# An antibody Fv against a bacterial heme-binding protein

The starting design was an antibody Fv set against a largely helical surface of a bacterial heme-binding protein.

Target: MDTLKVKTIHEITFAAAEQLLQFGLKEATKKDLKLSIAIVDRAGQLIAFARMDGASIVTVDVAIGKAKTGAYLQAPSKVFEDFINNGAPSMATTPGILPLQGGVPIIYNNEVIGAVGVSGSTGDSDNEMATNIAKAF

Starting design: VH: EVQLQQSGAELVKPGASVKLSCTASGFLLRFYEMHWVKQRPEKGLEWIGRIFPKFGFTKYDPKFQDKATITADTSSNTAYLQLSSLTSEDTAVYYCAGEYYYDMEYWGQGTTLTVSS VL: DIQMTQSPASLSASVGETVTITCRASGNIGNKLAWYQQKQGKSPQLLVYNAKFLADGVPSRFSGSGSGTQYSLKINSLQPEDFGSYYCQHYGSQLYTFGGGTKLEIK

The two are predicted to dock like this:
Amino acid sequence: MDTLKVKTIHEITFAAAEQLLQFGLKEATKKDLKLSIAIVDRAGQLIAFARMDGASIVTVDVAIGKAKTGAYLQAPSKVFEDFINNGAPSMATTPGILPLQGGVPIIYNNEVIGAVGVSGSTGDSDNEMATNIAKAF
Amino acid sequence: EVQLQQSGAELVKPGASVKLSCTASGFLLRFYEMHWVKQRPEKGLEWIGRIFPKFGFTKYDPKFQDKATITADTSSNTAYLQLSSLTSEDTAVYYCAGEYYYDMEYWGQGTTLTVSS
Amino acid sequence: DIQMTQSPASLSASVGETVTITCRASGNIGNKLAWYQQKQGKSPQLLVYNAKFLADGVPSRFSGSGSGTQYSLKINSLQPEDFGSYYCQHYGSQLYTFGGGTKLEIK
Repeated sequence: MDTLKVKTIHEITFAAAEQLLQFGLKEATKKDLKLSIAIVDRAGQLIAFARMDGASIVTVDVAIGKAKTGAYLQAPSKVFEDFINNGAPSMATTPGILPLQGGVPIIYNNEVIGAVGVSGSTGDSDNEMATNIAKAF
Repeated sequence: EVQLQQSGAELVKPGASVKLSCTASGFLLRFYEMHWVKQRPEKGLEWIGRIFPKFGFTKYDPKFQDKATITADTSSNTAYLQLSSLTSEDTAVYYCAGEYYYDMEYWGQGTTLTVSS
Repeated sequence: DIQMTQSPASLSASVGETVTITCRASGNIGNKLAWYQQKQGKSPQLLVYNAKFLADGVPSRFSGSGSGTQYSLKINSLQPEDFGSYYCQHYGSQLYTFGGGTKLEIK
């Protein structure tokens, strides 16, 4: 059996991440929300970030952590939150995971190419915003 | 094109078990929460449960907890519903549905299960 | 456990009419409610999520509204393709519960 030694992957560009960030800031302004929004690459490394005026300082690391979690899981961070809240609290100890909804992968051609993280409102509102930003890709 | 293709109709005897399948094309199951929904003739929709295939995490409606087992195989891009100890009350159409962005966005065509002696 | 009571169970209407279907939850569900359409012999299709947002491709004649325990789906200017069954569905963090359904028939 031949073993592949390398693989080709897609990665979101800064230009696309910046466009997604600006889309998110516009949507937050329309809804009178004060958010931090983070866009990370598929490895969870930060590409673009904004903290709106009025977003609390805690939202900075939380938005980035949610985005990283979306990238690491290659799944919405809501998945872990849901299972933790429903009888699996030990999953909260998973290293490198912030199990709060609001982290959503960006998908291109069935491949995770990055992720979005949002913090500053309710969990449901943060997750809806992150989803809408990721979908706008 | 995103599609969920379900296995063909089943006719089985009471007391048996059956395993229904739902294969995705156009997307990878590991990105979706997959749901199973029951619909009996002249009845509404009943949620059975869900799985997140990447991690194998499941949740069931309590009334299906002892009836249904939901599994997935991400390598074959297929979700499964196993129903045990079949009775006439299990005669229904069974749907699989995928959730990624919003609730159940994509639905399979349904599989008819008939339990008859 | 949240129970969903959907009404009416059956509704007759003519093309061009406006109809409203209601769904009542046994407790506050915080707008975590979806509406589905199922045409005769077909799979369900998502119409509305989070009580009021239209799913992709859903015509603007559909609208969802409500809060707390009371929710509605309104269909303005009914078209022939709108006849079929409609279901509300609560999707709390853990369990998904469908309403009993409303059959919308041509008068």

All structures and outcomes here were computed, not measured. Numbering is sequential along each chain; binder residues are marked VH or VL, and unmarked residues are the target's.

VH Phe52, Phe55 and Phe57, all in CDR-H2, covered a hydrophobic patch formed by target Leu73, Ala75, Val79, Phe80, Phe83 and Met91. CDR-H1 lay against Ile107, Asn110 and Val112, and CDR-H3 reached Thr131 and Lys135. Each variant was made from the best design so far, called the template.

## The heavy-chain loops and the hydrophobic patch

The VH E33P + VH F57K + VL F53L variant was built from the starting template and was predicted to be the weaker binder. It had no reliable pose. VH Phe57 had packed against Phe80, Phe83 and Met91, a plausibly poor setting for a charged lysine, although proline may also have distorted CDR-H1.

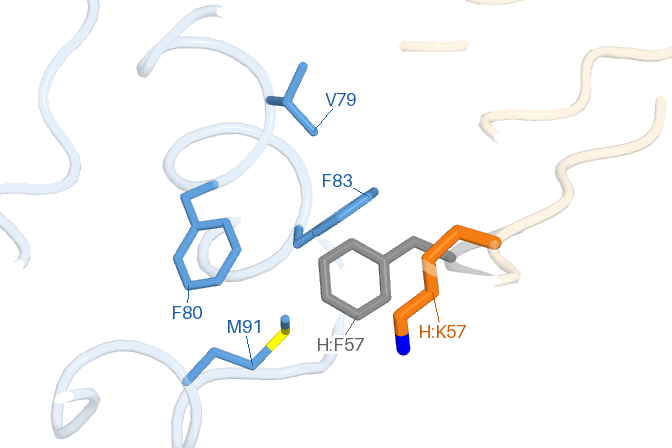
VH F57K is shown near Val79, Phe80, Phe83 and Met91, with the old side chain gray, the new one orange and target residues blue. Throughout, dashed lines are the polar contacts of just the one model drawn; only those that persist from model to model count as bonds in the text.

The predicted effect of VH L28Y + VH F52M on binding, judged against the template, was neutral. The tyrosine reached Asn109 as well as Asn110, while the methionine kept Val79 but lost Ala75. The pose shifted, and new CDR-H3 contacts may have offset those lost by CDR-H2. The template was kept.

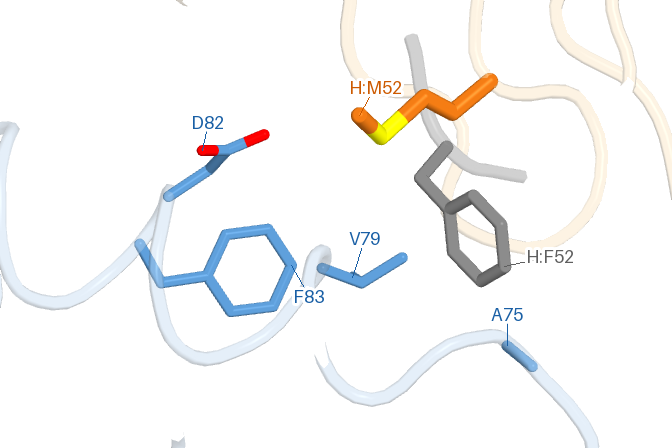
VH F52M is shown with Ala75, Val79, Asp82 and Phe83.

With VH F31Y + VH F57T in place, modelled engagement of the target was far worse than by the template. The phenylalanines had covered the Ile107 and Phe80 regions, respectively. No dependable pose emerged, but a small, polar threonine seemed unlikely to replace an aromatic ring's packing.

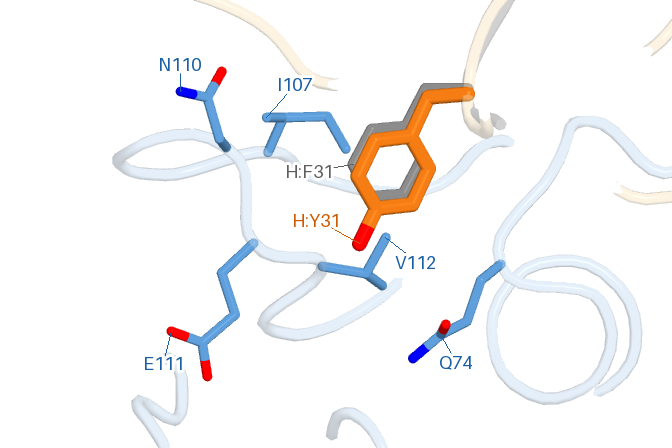
VH F31Y is shown with Ile107, Asn110 and Val112.

The VH G26I + VH F55Q variant was predicted to be much the weaker binder, and could not be placed with confidence. Glutamine put a polar amide where VH Phe55 had met Leu73 and Phe80. VH Gly26 had made no stable contact, but its flexibility may have mattered to the loop.

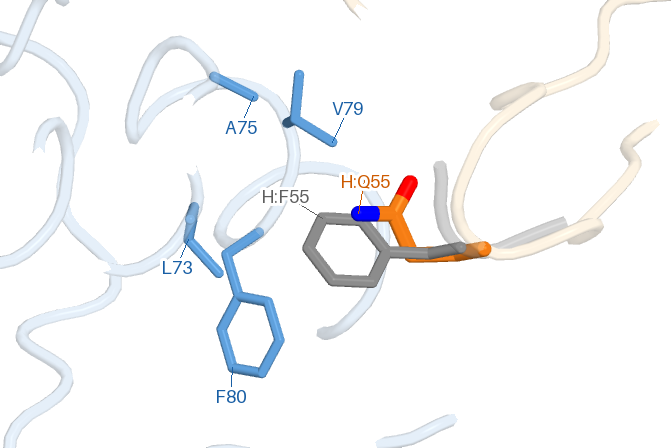
VH F55Q is shown with Leu73, Ala75, Val79 and Phe80.

## Charged residues and their aromatic neighbours

The computed effect of VL K32E + VL D56Y on binding was a large reduction. The pose was unresolved. VL Lys32 had formed a salt bridge with Asp124, so glutamate probably turned attraction into repulsion. VL Asp56 had no lasting contact to lose.

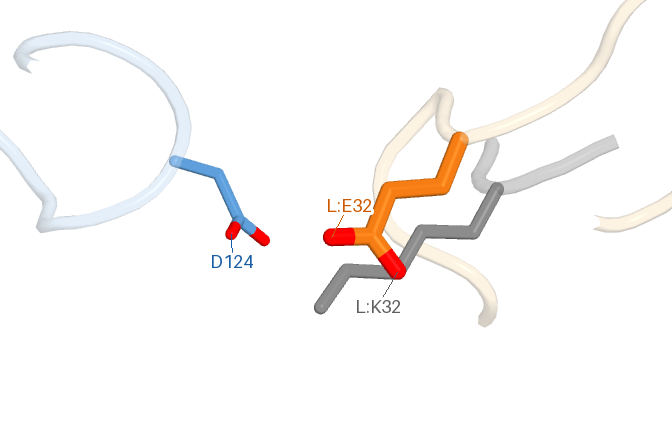
VL K32E is shown with Asp124.

With VH K54Y + VH F55Y in place, predicted engagement was worse than by the template. VH Lys54 had rested on Leu73 and Gln74, and VH Phe55 on Leu73 and Phe80. The tyrosines may have crowded this corner or buried a hydroxyl, but the pose was too uncertain to tell.

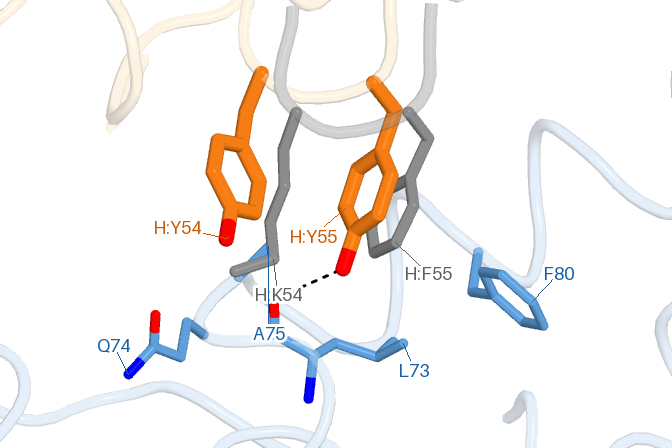
VH K54Y + VH F55Y is shown with Leu73, Gln74, Ala75 and Phe80.

The VH E33Y + VH Y102F variant was predicted to be by far the stronger binder and became the template. VH Glu33 had sat near the like-charged Asp82; tyrosine instead hydrogen-bonded to it and packed against Val79. VH Tyr102 had only grazed Asn132 and Lys135, whereas phenylalanine settled on Thr131. Relief of repulsion and better packing probably helped, though neither edit was tested alone.

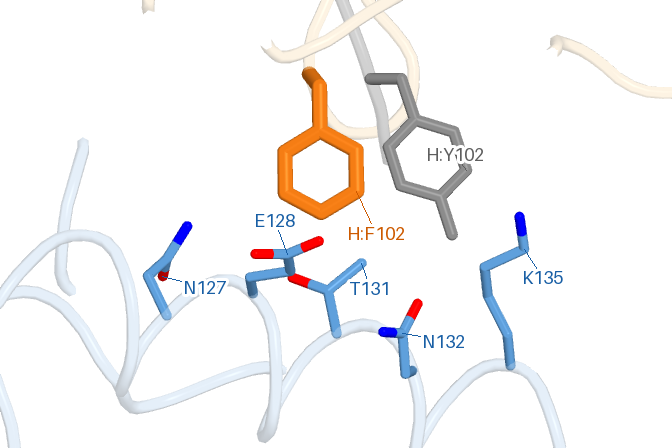
VH Y102F is shown with Glu128, Thr131, Asn132 and Lys135.

The predicted effect of VH F55L + VH Y101N, judged against the new template, was a large reduction in binding. VH Phe55 had covered Leu73, Val79 and Phe80, but leucine merely brushed Val79. Asparagine exchanged the tyrosine's packing on Thr131 and Lys135 for a hydrogen bond to Thr131, apparently too little to repay the loss of both rings.

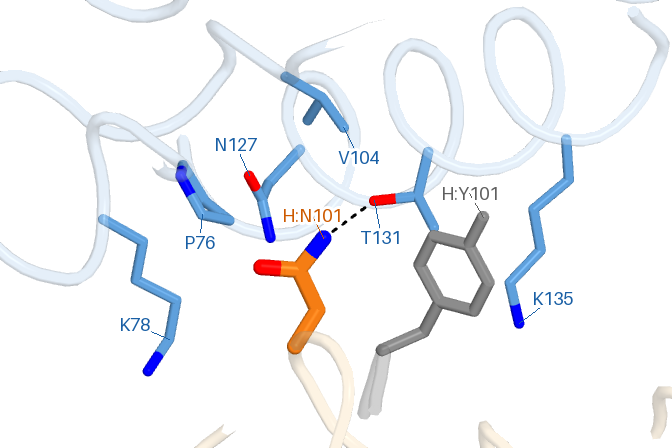
VH Y101N is shown with Val104, Asn127, Thr131 and Lys135.

With VH Y33L + VH F57L + VL F53L in place, computed engagement was far worse. VH Leu33 lost the contacts with Val79 and Asp82, and VH Leu57 kept Phe83 but released Val79 and Phe80. VL position 53 skimmed Glu128 either way. Leucine, though hydrophobic, seemed too short for the heavy-chain sites.

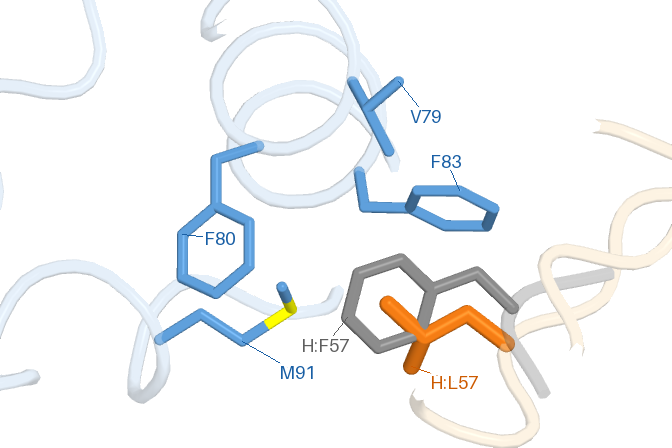
VH F57L is shown with Val79, Phe80, Phe83 and Met91.

## CDR-H1 and CDR-H2, from Ile107 to Phe83

The VH F31L + VL K32Q variant was modelled as the weaker binder. Firm packing by VH Phe31 on Ile107, Asn110 and Val112 gave way to glancing contacts. Glutamine still hydrogen-bonded to Asp124, but could not form the salt bridge. Either loss could have contributed.

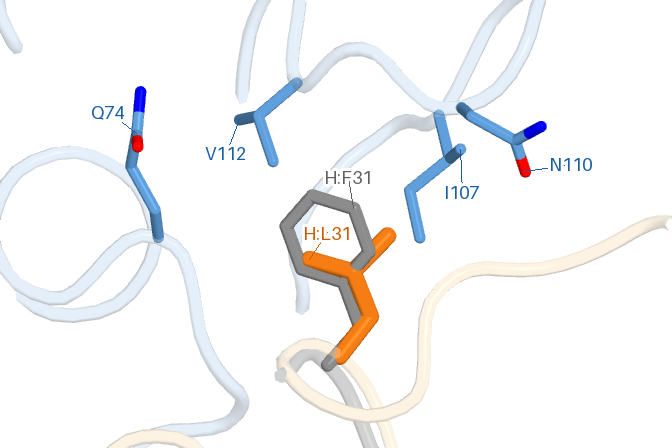
VH F31L is shown with Gln74, Ile107, Asn110 and Val112.

The expected effect of VH F52I + VH K54S + VH T58S on binding was a large reduction. Isoleucine met Phe83 instead of Ala75 and Val79, and neither serine held a contact where the old residues had made faint ones. VH Phe57 also left Val79 and Phe80, suggesting that the whole loop sat differently.

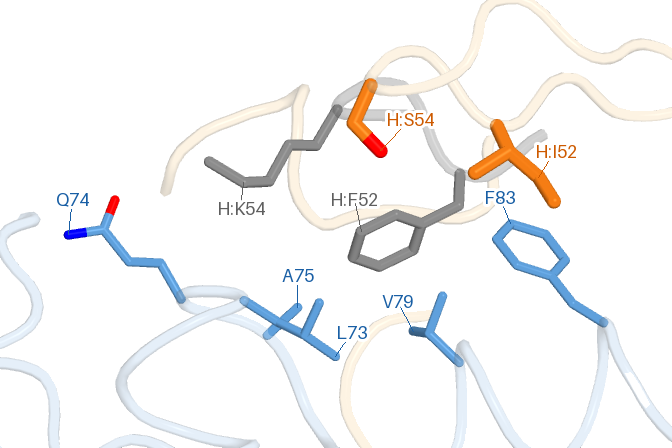
VH F52I + VH K54S is shown with Leu73, Gln74, Ala75, Val79 and Phe83.

With VH L28M + VH F31Y in place, the target was predicted to be engaged about as well as by the template, which was retained. Both residues preserved the old packing, and tyrosine added a hydrogen bond to the Asn110 backbone without evident benefit. This tolerance pointed to VH F57T as the likelier problem in the earlier pairing with VH F31Y.

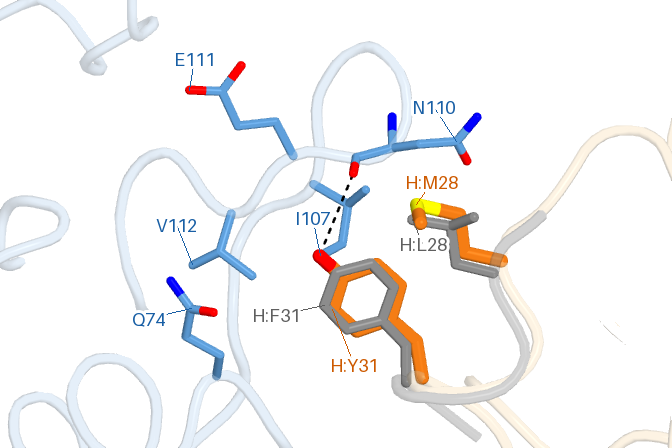
VH L28M + VH F31Y is shown with Ile107, Asn110 and Val112.

The VH F55I + VL F53V variant was computed to be the weaker binder. Isoleucine lay on Phe83 instead of Leu73, Val79 and Phe80, while VH Phe57 moved toward the polar Asp82 and Asn86. Valine lost only a marginal contact with Glu128. A branched side chain again seemed a poor substitute for a flat ring in CDR-H2.

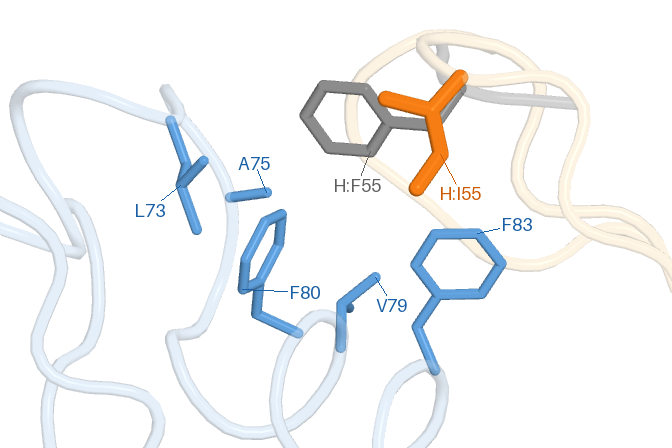
VH F55I is shown with Leu73, Val79, Phe80 and Phe83.

## The light-chain rim and the heavy-chain loops

The predicted effect of VL G30K + VL G92K on binding was an improvement, and both edits entered the template. Neither position touched the target steadily before or after, so contacts did not explain the gain. Longer-range attraction to acidic target residues and stiffer loops were both possible.

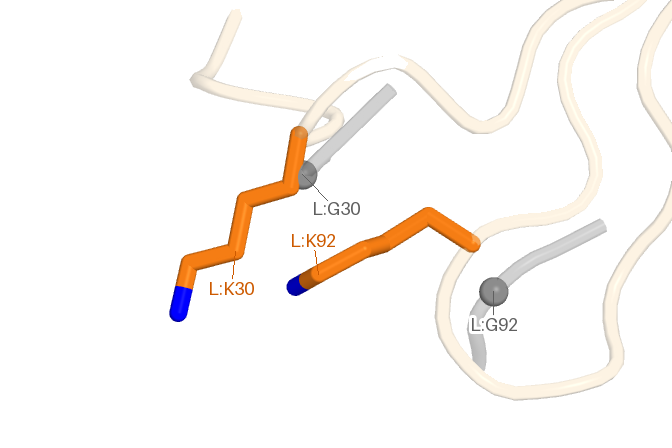
VL G30K + VL G92K is shown, with no target residue near enough to draw.

With VH F52V + VL Q94N in place, modelled engagement was far worse than by the new template. Valine lost the ring's packing on Ala75 and Val79, only skimming Val79 and Phe83, and CDR-H1 contacts rearranged. Asparagine, like glutamine before it, hydrogen-bonded to Asp82, making the lost ring the likelier cause.

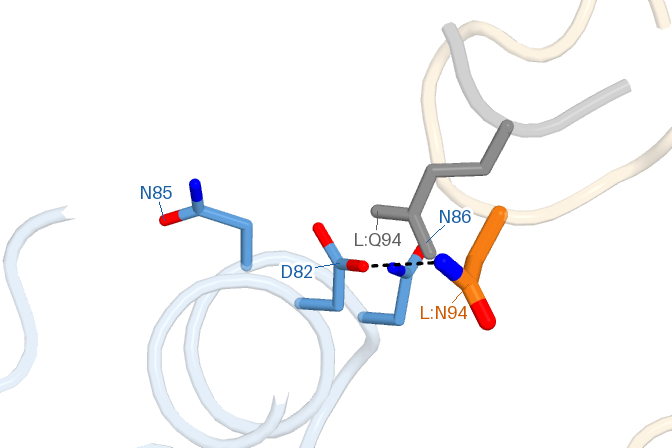
VL Q94N is shown with Asp82, Asn85 and Asn86.

The VH F52Y + VH Y101W + VH F102M variant was predicted to bind neither more strongly nor more weakly, and was not carried forward. Tyrosine kept Ala75 and Val79, and tryptophan kept Thr131 and Lys135, suggesting that other aromatics could serve at both sites. Methionine lost the phenylalanine's contact with Thr131.

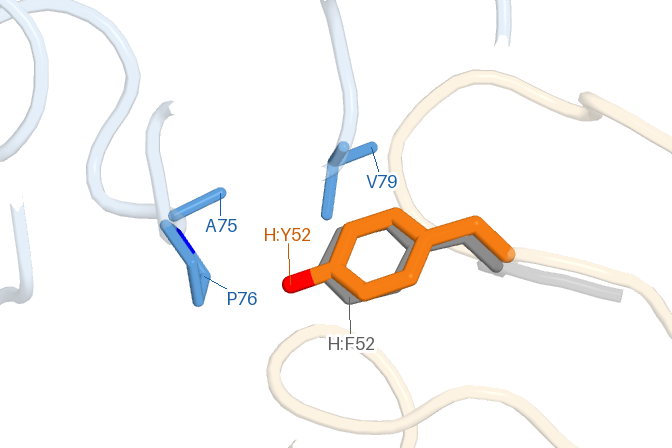
VH F52Y is shown with Ala75, Pro76 and Val79.

The computed effect of VH L28A + VH F31L + VH Y100R on binding was an improvement, and the variant became the template. Alanine still met Asn110, and leucine held Ile107 and Asn110 but not Val112, so VH F31L was workable in this setting. Arginine gave up the tyrosine's contact with Ile107, which VH Tyr32 took over. VH Phe102 gained Glu128 and Asn132, while VH Tyr33 lost its hydrogen bond to Asp82. The benefit may have come from this wider repacking.

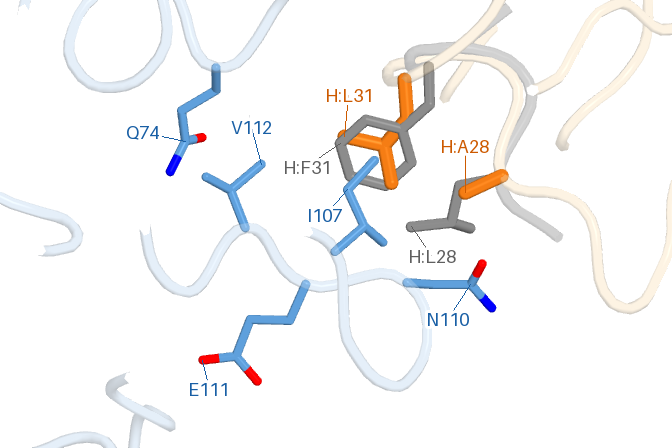
VH L28A + VH F31L is shown with Ile107, Asn110 and Val112.

## The whole interface

That variant was the best overall, with a confidently modelled interface and far better predicted binding than the start. It carried VH L28A + F31L + E33Y + Y100R + Y102F and VL G30K + G92K.

Final design: VH: EVQLQQSGAELVKPGASVKLSCTASGFALRLYYMHWVKQRPEKGLEWIGRIFPKFGFTKYDPKFQDKATITADTSSNTAYLQLSSLTSEDTAVYYCAGERYFDMEYWGQGTTLTVSS VL: DIQMTQSPASLSASVGETVTITCRASGNIKNKLAWYQQKQGKSPQLLVYNAKFLADGVPSRFSGSGSGTQYSLKINSLQPEDFGSYYCQHYKSQLYTFGGGTKLEIK

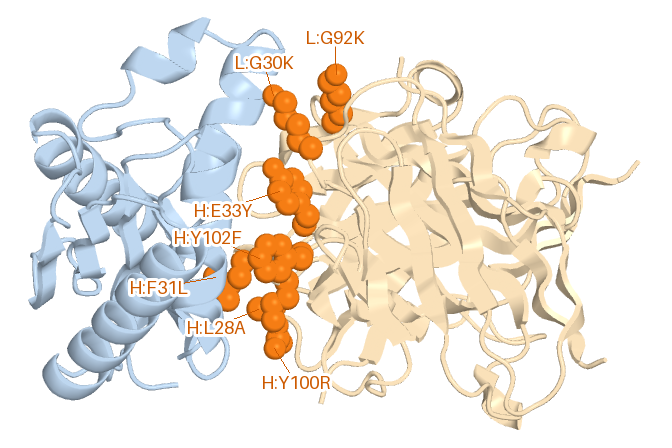
The final complex is shown with the target pale blue, the binder pale orange and side chains that differ from the start as orange spheres.

The predictions favored aromatic rings at VH 52, 55 and 57 over the hydrophobic patch around Val79 and Phe80. Phenylalanine suited all three, and tyrosine was tolerated at VH 52. They also favored an aromatic at VH 101 against Thr131 and Lys135, and the combination of VH Tyr33 on Val79 with VH Phe102 on Thr131. Near Ile107 and Asn110, VH 28 and 31 accepted hydrophobic side chains of varied size.

Around the target's acidic residues, the predictions favored positive or hydrogen-bonding partners: VH Arg50 and VL Gln94 at Asp82, VL Lys32 at Asp124 and VL Asn50 at Glu128. The added light-chain lysines helped as a pair, without steady contact. Although edits always came in combination, the pattern argued against acidic side chains facing Asp82 or Asp124, and against replacing the CDR-H2 rings with branched aliphatic, small polar or charged residues.